# Designing a nanobody against a Vagococcus PqqD family protein

The target is a PqqD family protein from Vagococcus: MTTDDAQFLERVYKLSDNLHYDVAANQVTVYKSQNHWLQKLFRKLHVNIPEETKVMLDEYGSFVFQQIDGKKTVKEIGALLAQEQEEAAVHLYERLIIYLHHLETEENWLILVANPARQEHRSH

The starting nanobody, numbered sequentially along its chain: QVQLVESGGGLVQPGRSLRLSCAASGYILFFSPMAWYRQAPGKQRELVASITSGGSTNYADSVKGRFTISRDNGKNTVYLQMNSLKPEDTAVYYCNVGKGVYWGQGTQVTVSS

The predicted pose of the binder on its target:
Amino acid sequence: MTTDDAQFLERVYKLSDNLHYDVAANQVTVYKSQNHWLQKLFRKLHVNIPEETKVMLDEYGSFVFQQIDGKKTVKEIGALLAQEQEEAAVHLYERLIIYLHHLETEENWLILVANPARQEHRSH
Amino acid sequence: QVQLVESGGGLVQPGRSLRLSCAASGYILFFSPMAWYRQAPGKQRELVASITSGGSTNYADSVKGRFTISRDNGKNTVYLQMNSLKPEDTAVYYCNVGKGVYWGQGTQVTVSS
């Protein structure tokens, strides 16, 4: 585990405020819209509104998603996930970090609430 | 809707190589196992290779040392590198995700002189 990974584990995330998703039988489906202001413009022009795109999460991806509450650290979420999955516990945190990084940067579904490393750095 | 799309199949001579890809859309698979199966005409579908979310691999005896399964964590993609191809490798190759829940439509691999 690298120093950057250790710092990532201390982060706290919450879900984006306007994220549209559904939970059925412990499966999360997220509905992506293309662009809110473009949808509003198209409606003003009486053009058909684009349909939302569905993205389904796998079993453990759904579990992790449901733990994101603006309070738990990534490390705490990882500890809960480890209780659900015994396989490859050693590599579990690496995959969790890659997953949450993807949700934050590629999907824009997460908001960073706390980052102790950045707060410590800035306090000087 | 979840879709798995295989590519990279074709007709090749014995001893050559092919690389199969399987891309998932509508599904994020960071914690799911992935696998390749194959089915030759008149035969039952058989496991070729599998990879867990943690990266552990398993291979059918008939392909050990010749085929390599891998996955790209950021692209929802699984690959099968097939080296030293033999006529008996001729089959439709299927991508599988989620312990058999999701299947691709298959890609034909034909090894013939």

All structures here are predicted, and every binding outcome is computed from them rather than measured.

## Round 1: G26I

Suppose the binder takes the swap G26I. What happens to binding?

Prediction: It weakens sharply. G26, in CDR1, makes a backbone hydrogen bond with M56 on a target strand. With isoleucine there, no reliable pose emerges. A branched side chain may crowd this pairing or resist a backbone shape that glycine allows.

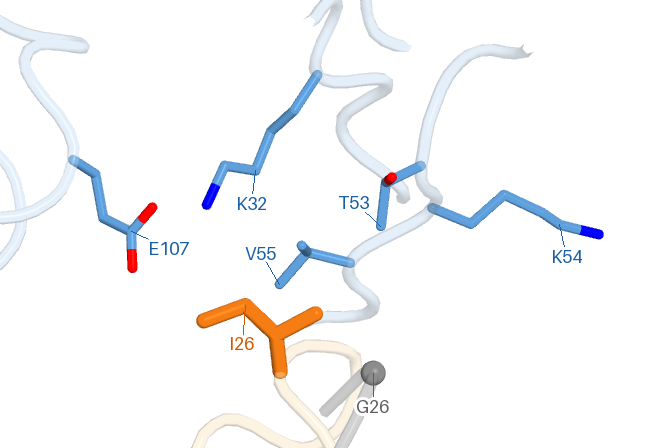
G26I overlaid on the earlier pose, with the old residue gray, the new one orange, and target residues including K54, V55 and E107 blue. Throughout, dashed lines are the polar contacts of just the one model drawn; only those that persist from model to model count as bonds in the text.

## Round 2: I28L/T52S

Is I28L/T52S a good idea or a bad one for binding?

Prediction: A good one, as affinity rises. In CDR1, L28 keeps isoleucine's backbone hydrogen bonds to target M56 and D58 and its packing against V55, L57 and W109, but gives up Y99 and E107. In CDR2, S52 grazes target E87, where threonine had no steady contact. Leucine may fit the hydrophobic patch more comfortably, though neither swap can be credited alone. Both enter the working design.

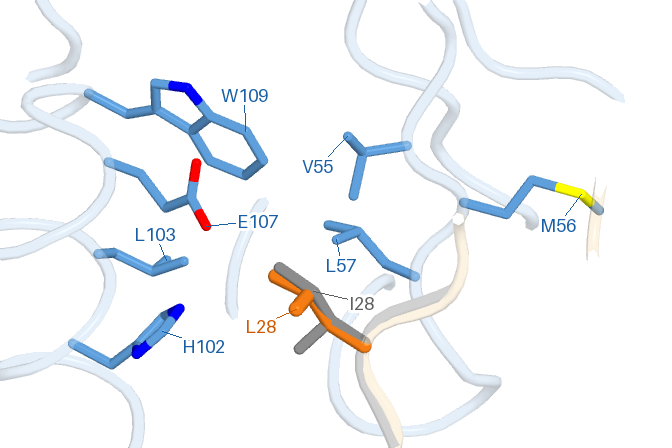
I28L among target residues including V55, L57 and W109.

## Round 3: L29M

Does L29M make the binder stick better?

Prediction: Yes, binding improves. Leucine and methionine at this CDR1 position both just brush target D58. Elsewhere, binder S53 gains contact with target Y60, while binder V2 and Y27 lose target M56 and L57, respectively. The loops may settle differently, but the contacts offer no clear explanation. M29 joins the working design.

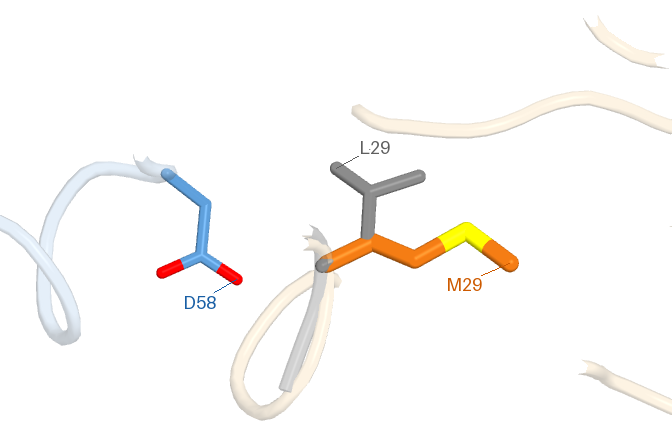
L29M beside target D58.

## Round 4: F31D

Would passing over F31D mean missing a better binder?

Prediction: No, binding declines steeply. F31, in CDR1, nestles among target Y60, G61, L81, R95 and Y99, and its backbone bonds to D58. The aspartate variant has no dependable pose, probably because it removes the ring and puts a negative charge in a largely hydrophobic pocket beside an acidic residue.

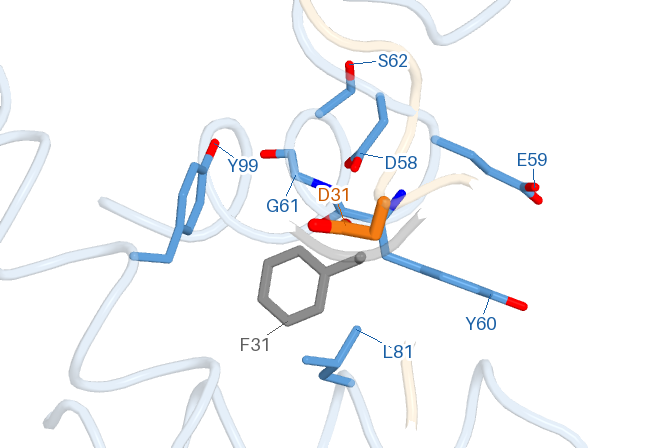
F31D overlaid on the earlier pose, near target D58, Y60, L81 and Y99.

## Round 5: S52F

If S52F is introduced, how does binding respond?

Prediction: It falls a long way. Like serine, phenylalanine only skims target E87. Binder F31 gains packing against target D58, but binder S53 loses target Y60. The ring finds no hydrophobic partner, and its bulk may disturb CDR2.

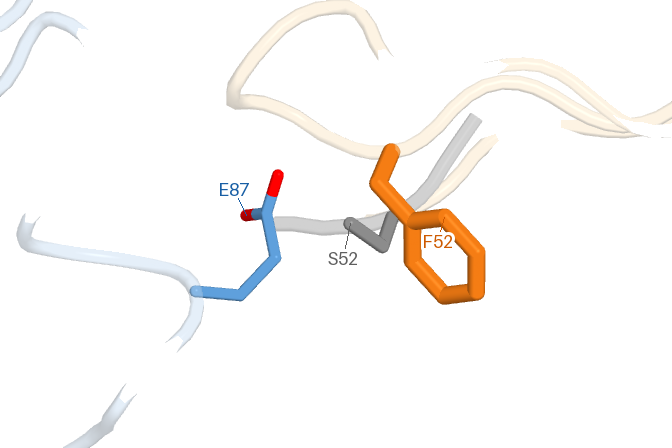
S52F near target E87.

## Round 6: M29K/F31Y

Is M29K/F31Y good or bad for binding?

Prediction: Bad, by a wide margin. M29's light touch on target D58 and F31's pocket contacts give way to an uncertain pose. Tyrosine's hydroxyl may not fit the pocket, but the new charge at 29 could also be responsible.

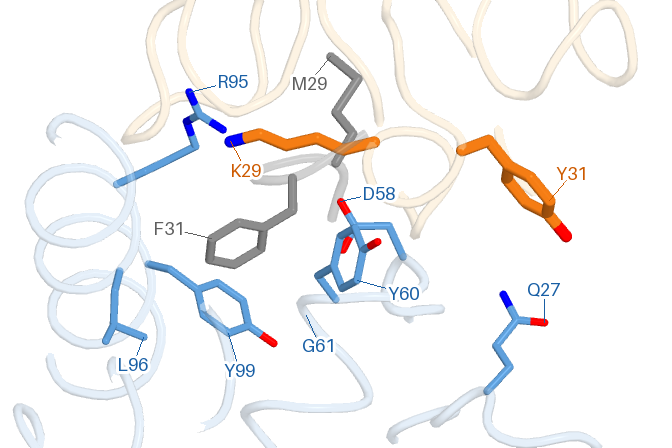
M29K/F31Y overlaid on the earlier pose, near target D58, Y60, R95 and Y99.

## Round 7: M34A/S52T

Does the binder hold on better with M34A/S52T?

Prediction: Yes, affinity increases. The restored T52 hydrogen-bonds to target E87, which serine only grazed. Position 34, in CDR1, has no steady target contact before or after. Binder K99, in CDR3, gains a salt bridge with target E59, while binder S32 loses a hydrogen bond to target D58. The new polar contacts plausibly help, although the swaps cannot be separated. Both go into the working design.

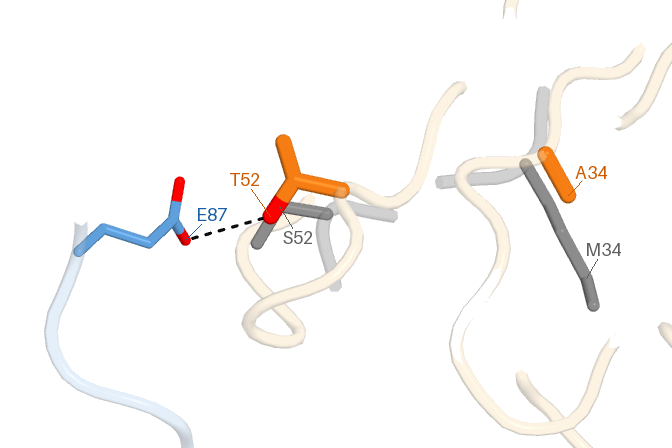
M34A/S52T, shown with target E87.

## Round 8: Y27W/Y102W

Would skipping Y27W/Y102W cost us a stronger binder?

Prediction: No, it binds much less well. In CDR1, W27 adds target L57 to tyrosine's contacts with M56 and D58. In CDR3, W102 rests against target M56, which tyrosine hardly reached. However, binder F30, S53 and G54 lose links to target R95, Y60 and V90, respectively. The larger rings may gain local contact by shifting the rest of the binder.

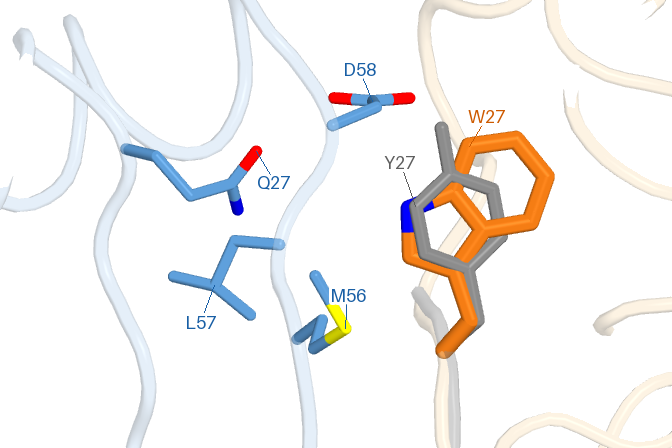
Y27W beside target M56, L57 and D58.

## Round 9: G55M

Suppose the binder carries G55M. What becomes of binding?

Prediction: It drops heavily. G55, in CDR2, lightly touches target E87 and R95, whereas methionine makes no steady contact. Binder T52 loses its bond to target E87, and binder L28 and S53 lose target H102 and Y60. The loop may need glycine's flexibility to turn here.

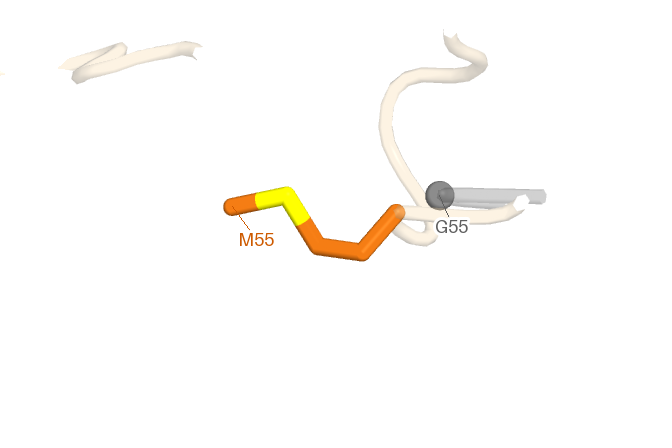
G55M with the old binder overlaid on the new pose, and no target residue close enough to draw.

## Round 10: S32D/S56Y

Is S32D/S56Y a good move for binding?

Prediction: No, binding drops. In CDR1, D32 keeps serine's backbone bond and packing with target D58 but brings two negative charges together. In CDR2, Y56 trades serine's hydrogen bond to target E87 for packing against V90. Either the repulsion or the lost bond could account for the decline.

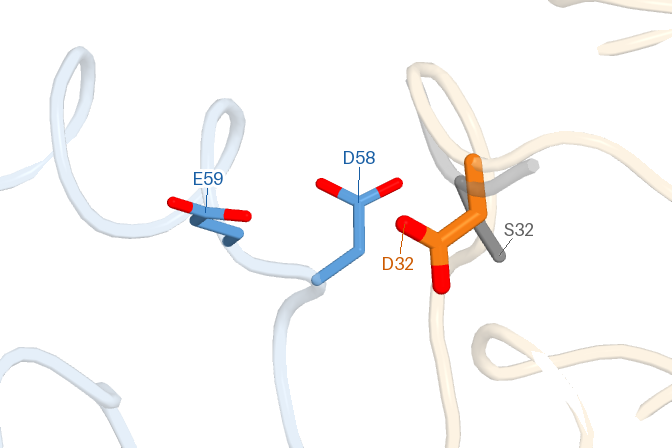
S32D next to target D58 and E59.

## Round 11: F30Y/G54S

Does F30Y/G54S tighten the binder's grip?

Prediction: No, it loosens it greatly. In CDR1, Y30 keeps phenylalanine's packing against target I98, Y99 and H102 and adds a hydrogen bond to H102, but loses the backbone bond to R95. In CDR2, S54 touches target V90 and R95 without glycine's backbone bond to V90. Binder T52 also loses its bond to target E87. The changes suggest a displaced CDR2, though either swap could be the cause.

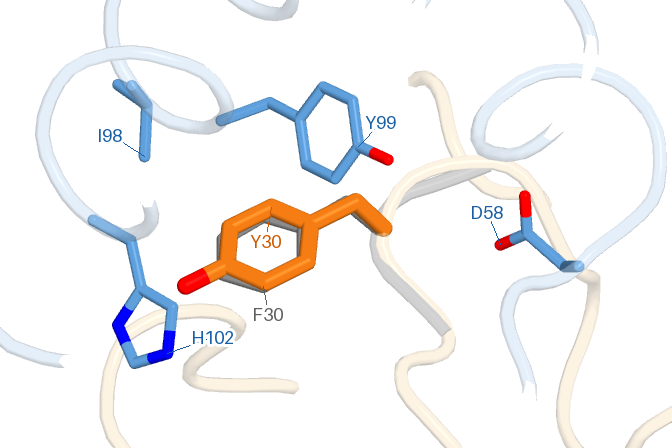
F30Y with target D58, I98, Y99 and H102.

## Round 12: Y27D

If Y27D is left off a panel, is a better binder lost?

Prediction: No, it binds far more weakly. Y27 lies against target M56 and D58, and with aspartate the model cannot place the binder reliably. A short acid probably covers M56 poorly and is repelled by D58.

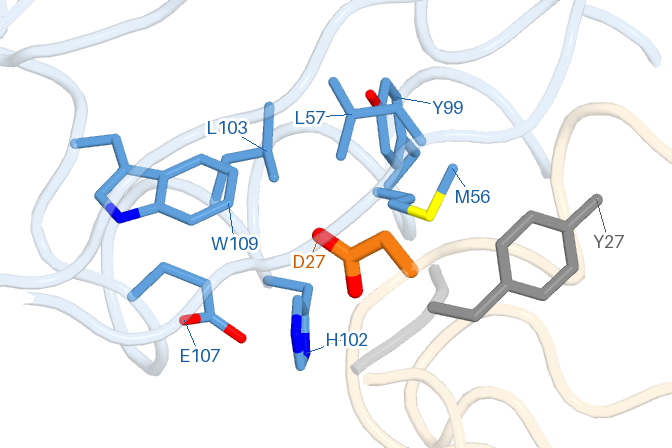
Y27D overlaid on the earlier pose, with target residues including M56, L57 and E107.

## Round 13: L28F/F30L

What happens to binding if L28F/F30L is introduced?

Prediction: It weakens severely. F28 retains target V55, L57 and H102 but loses W109. L30 keeps only Y99 of the three helix residues that phenylalanine covered, and binder G54 loses its bond to target V90. The two sites seem to need different shapes, so exchanging their hydrophobic side chains leaves both less well covered.

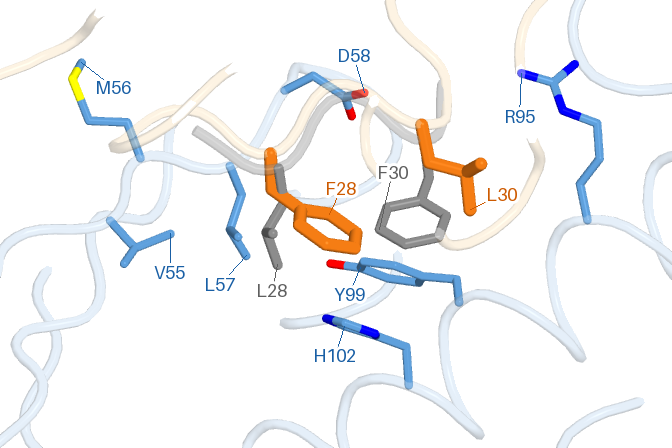
L28F/F30L among target residues including V55, L57, Y99 and H102.

## Round 14: F30M/K99P

Good idea or bad idea: F30M/K99P?

Prediction: Bad, with a large fall in affinity. M30 still reaches target Y99 and H102 but loses I98 and the backbone bond to R95. P99 gives up lysine's salt bridge with target E59 and makes no steady contact. Methionine may be a poor substitute for a flat ring, and proline may also reshape CDR3.

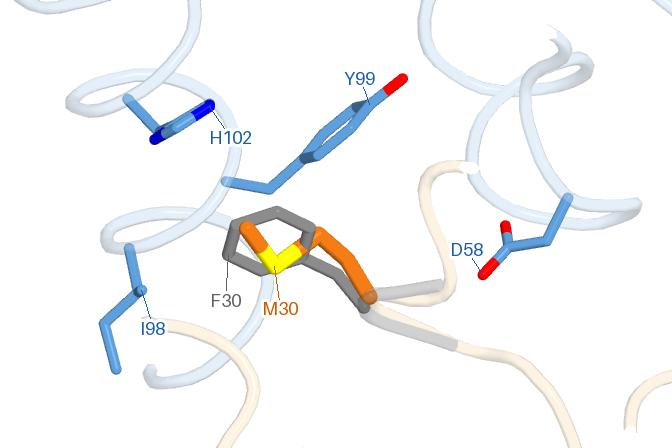
F30M near target D58, I98, Y99 and H102.

## Round 15: Y27W

Does Y27W alone help the binder stick?

Prediction: No, binding becomes much worse. As in round 8, tryptophan adds target L57, while binder F30, S53 and G54 lose their links to target R95, Y60 and V90. Y27W is therefore enough to produce those losses without Y102W, perhaps because its bulk changes how the binder sits.

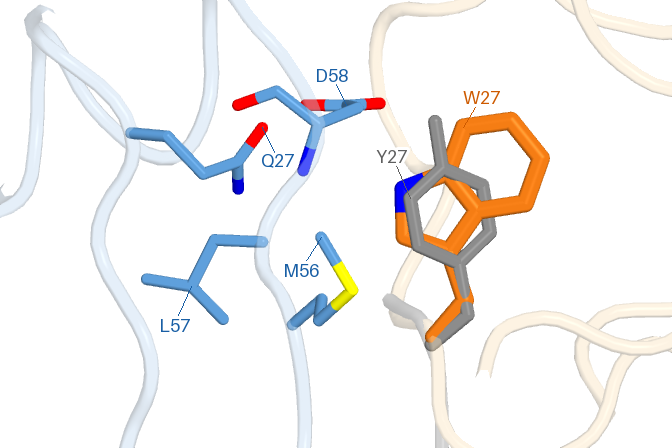
Y27W against target M56, L57 and D58.

## Round 16: Y27L/L28F

Would setting aside Y27L/L28F mean overlooking a tighter binder?

Prediction: No, binding declines. L27 keeps target M56 but loses D58. F28 holds all of leucine's contacts and adds target L103 and E107, while binder K99 loses its salt bridge to target E59. F28 reaches W109 this time, so its fit seems to depend on its neighbours. Neither swap can be blamed alone.

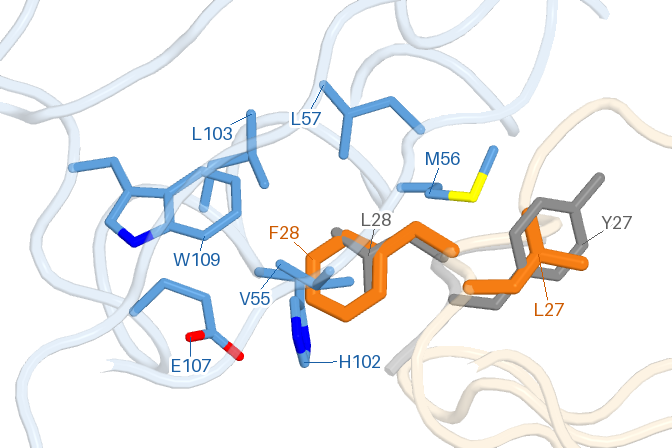
Y27L/L28F with target residues including M56, L103, E107 and W109.

## Round 17: Y27F

Suppose Y27F is made. Where does binding go?

Prediction: It goes down. F27 keeps target M56 and D58 and adds L57, but binder L28 loses target H102 and binder G54 loses its bond to target V90. Tyrosine's hydroxyl may help position the ring, although no hydrogen bond from it to the target appears.

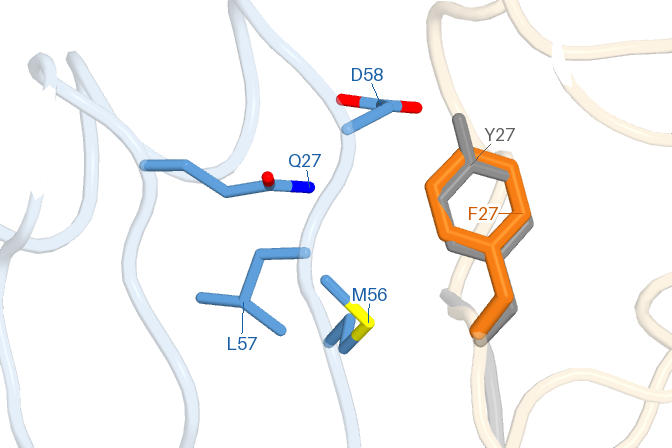
Y27F alongside target M56, L57 and D58.

## Round 18: Y27W/S53H

Is Y27W/S53H helpful or harmful for binding?

Prediction: Very harmful. W27 again adds target L57, and binder G54 again loses its bond to target V90. In CDR2, H53 preserves serine's contact with target Y60 and backbone bond to R95. Y27W alone already fares poorly, and histidine does not rescue it.

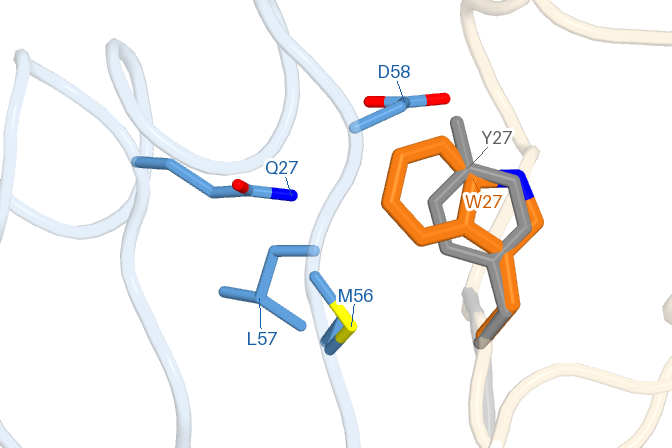
Y27W near target Q27, M56, L57 and D58.

## The final design

The best design is the one from round 7: QVQLVESGGGLVQPGRSLRLSCAASGYLMFFSPAAWYRQAPGKQRELVASITSGGSTNYADSVKGRFTISRDNGKNTVYLQMNSLKPEDTAVYYCNVGKGVYWGQGTQVTVSS

It differs from the start by I28L/L29M/M34A, since position 52 returns to threonine. It is predicted to bind far better than the starting nanobody, and its interface is modelled with confidence.

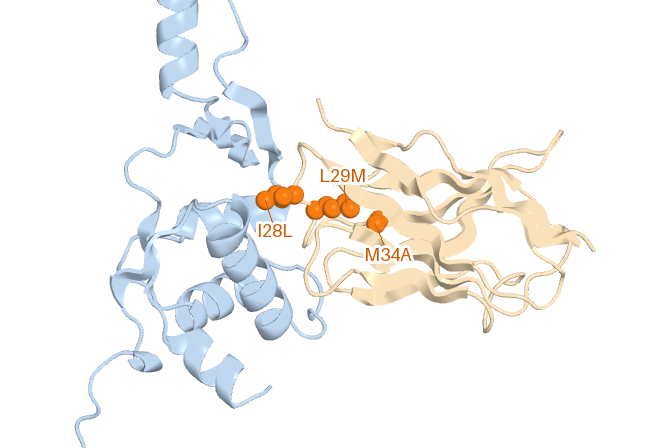
The final complex, with the target pale blue, the binder pale orange and side chains that differ from the start as orange spheres.

## What this target wants

The predictions favor an interface carried by CDR1. The backbone of binder G26 and L28 pairs with target M56, and that of L28, F30, F31 and S32 bonds to target D58. Along this stretch they favor glycine at 26, tyrosine at 27 over M56, and leucine at 28 against V55, L57, H102 and W109. Phenylalanine is preferred at 30, over target I98, Y99 and H102, and at 31, in the pocket between Y60, L81 and Y99. M29 is favored despite having little contact.

In CDR2, the predictions favor small residues: hydroxyl-bearing T52 and S56 for target E87, S53 against Y60 and R95, and glycine at 54 and 55, with G54 bonding to V90. In CDR3, K99 supplies a positive partner for target E59. Several of these preferences, including those at 28, 30, 54, 56 and 99, rest on paired swaps and are less certain.

The predictions disfavor acids near target D58, as at binder positions 27, 31 and 32, along with bulk at 26, 52 or 55 and tryptophan at 27. Extra contact at one residue often comes with losses elsewhere, so judge each swap by the whole interface.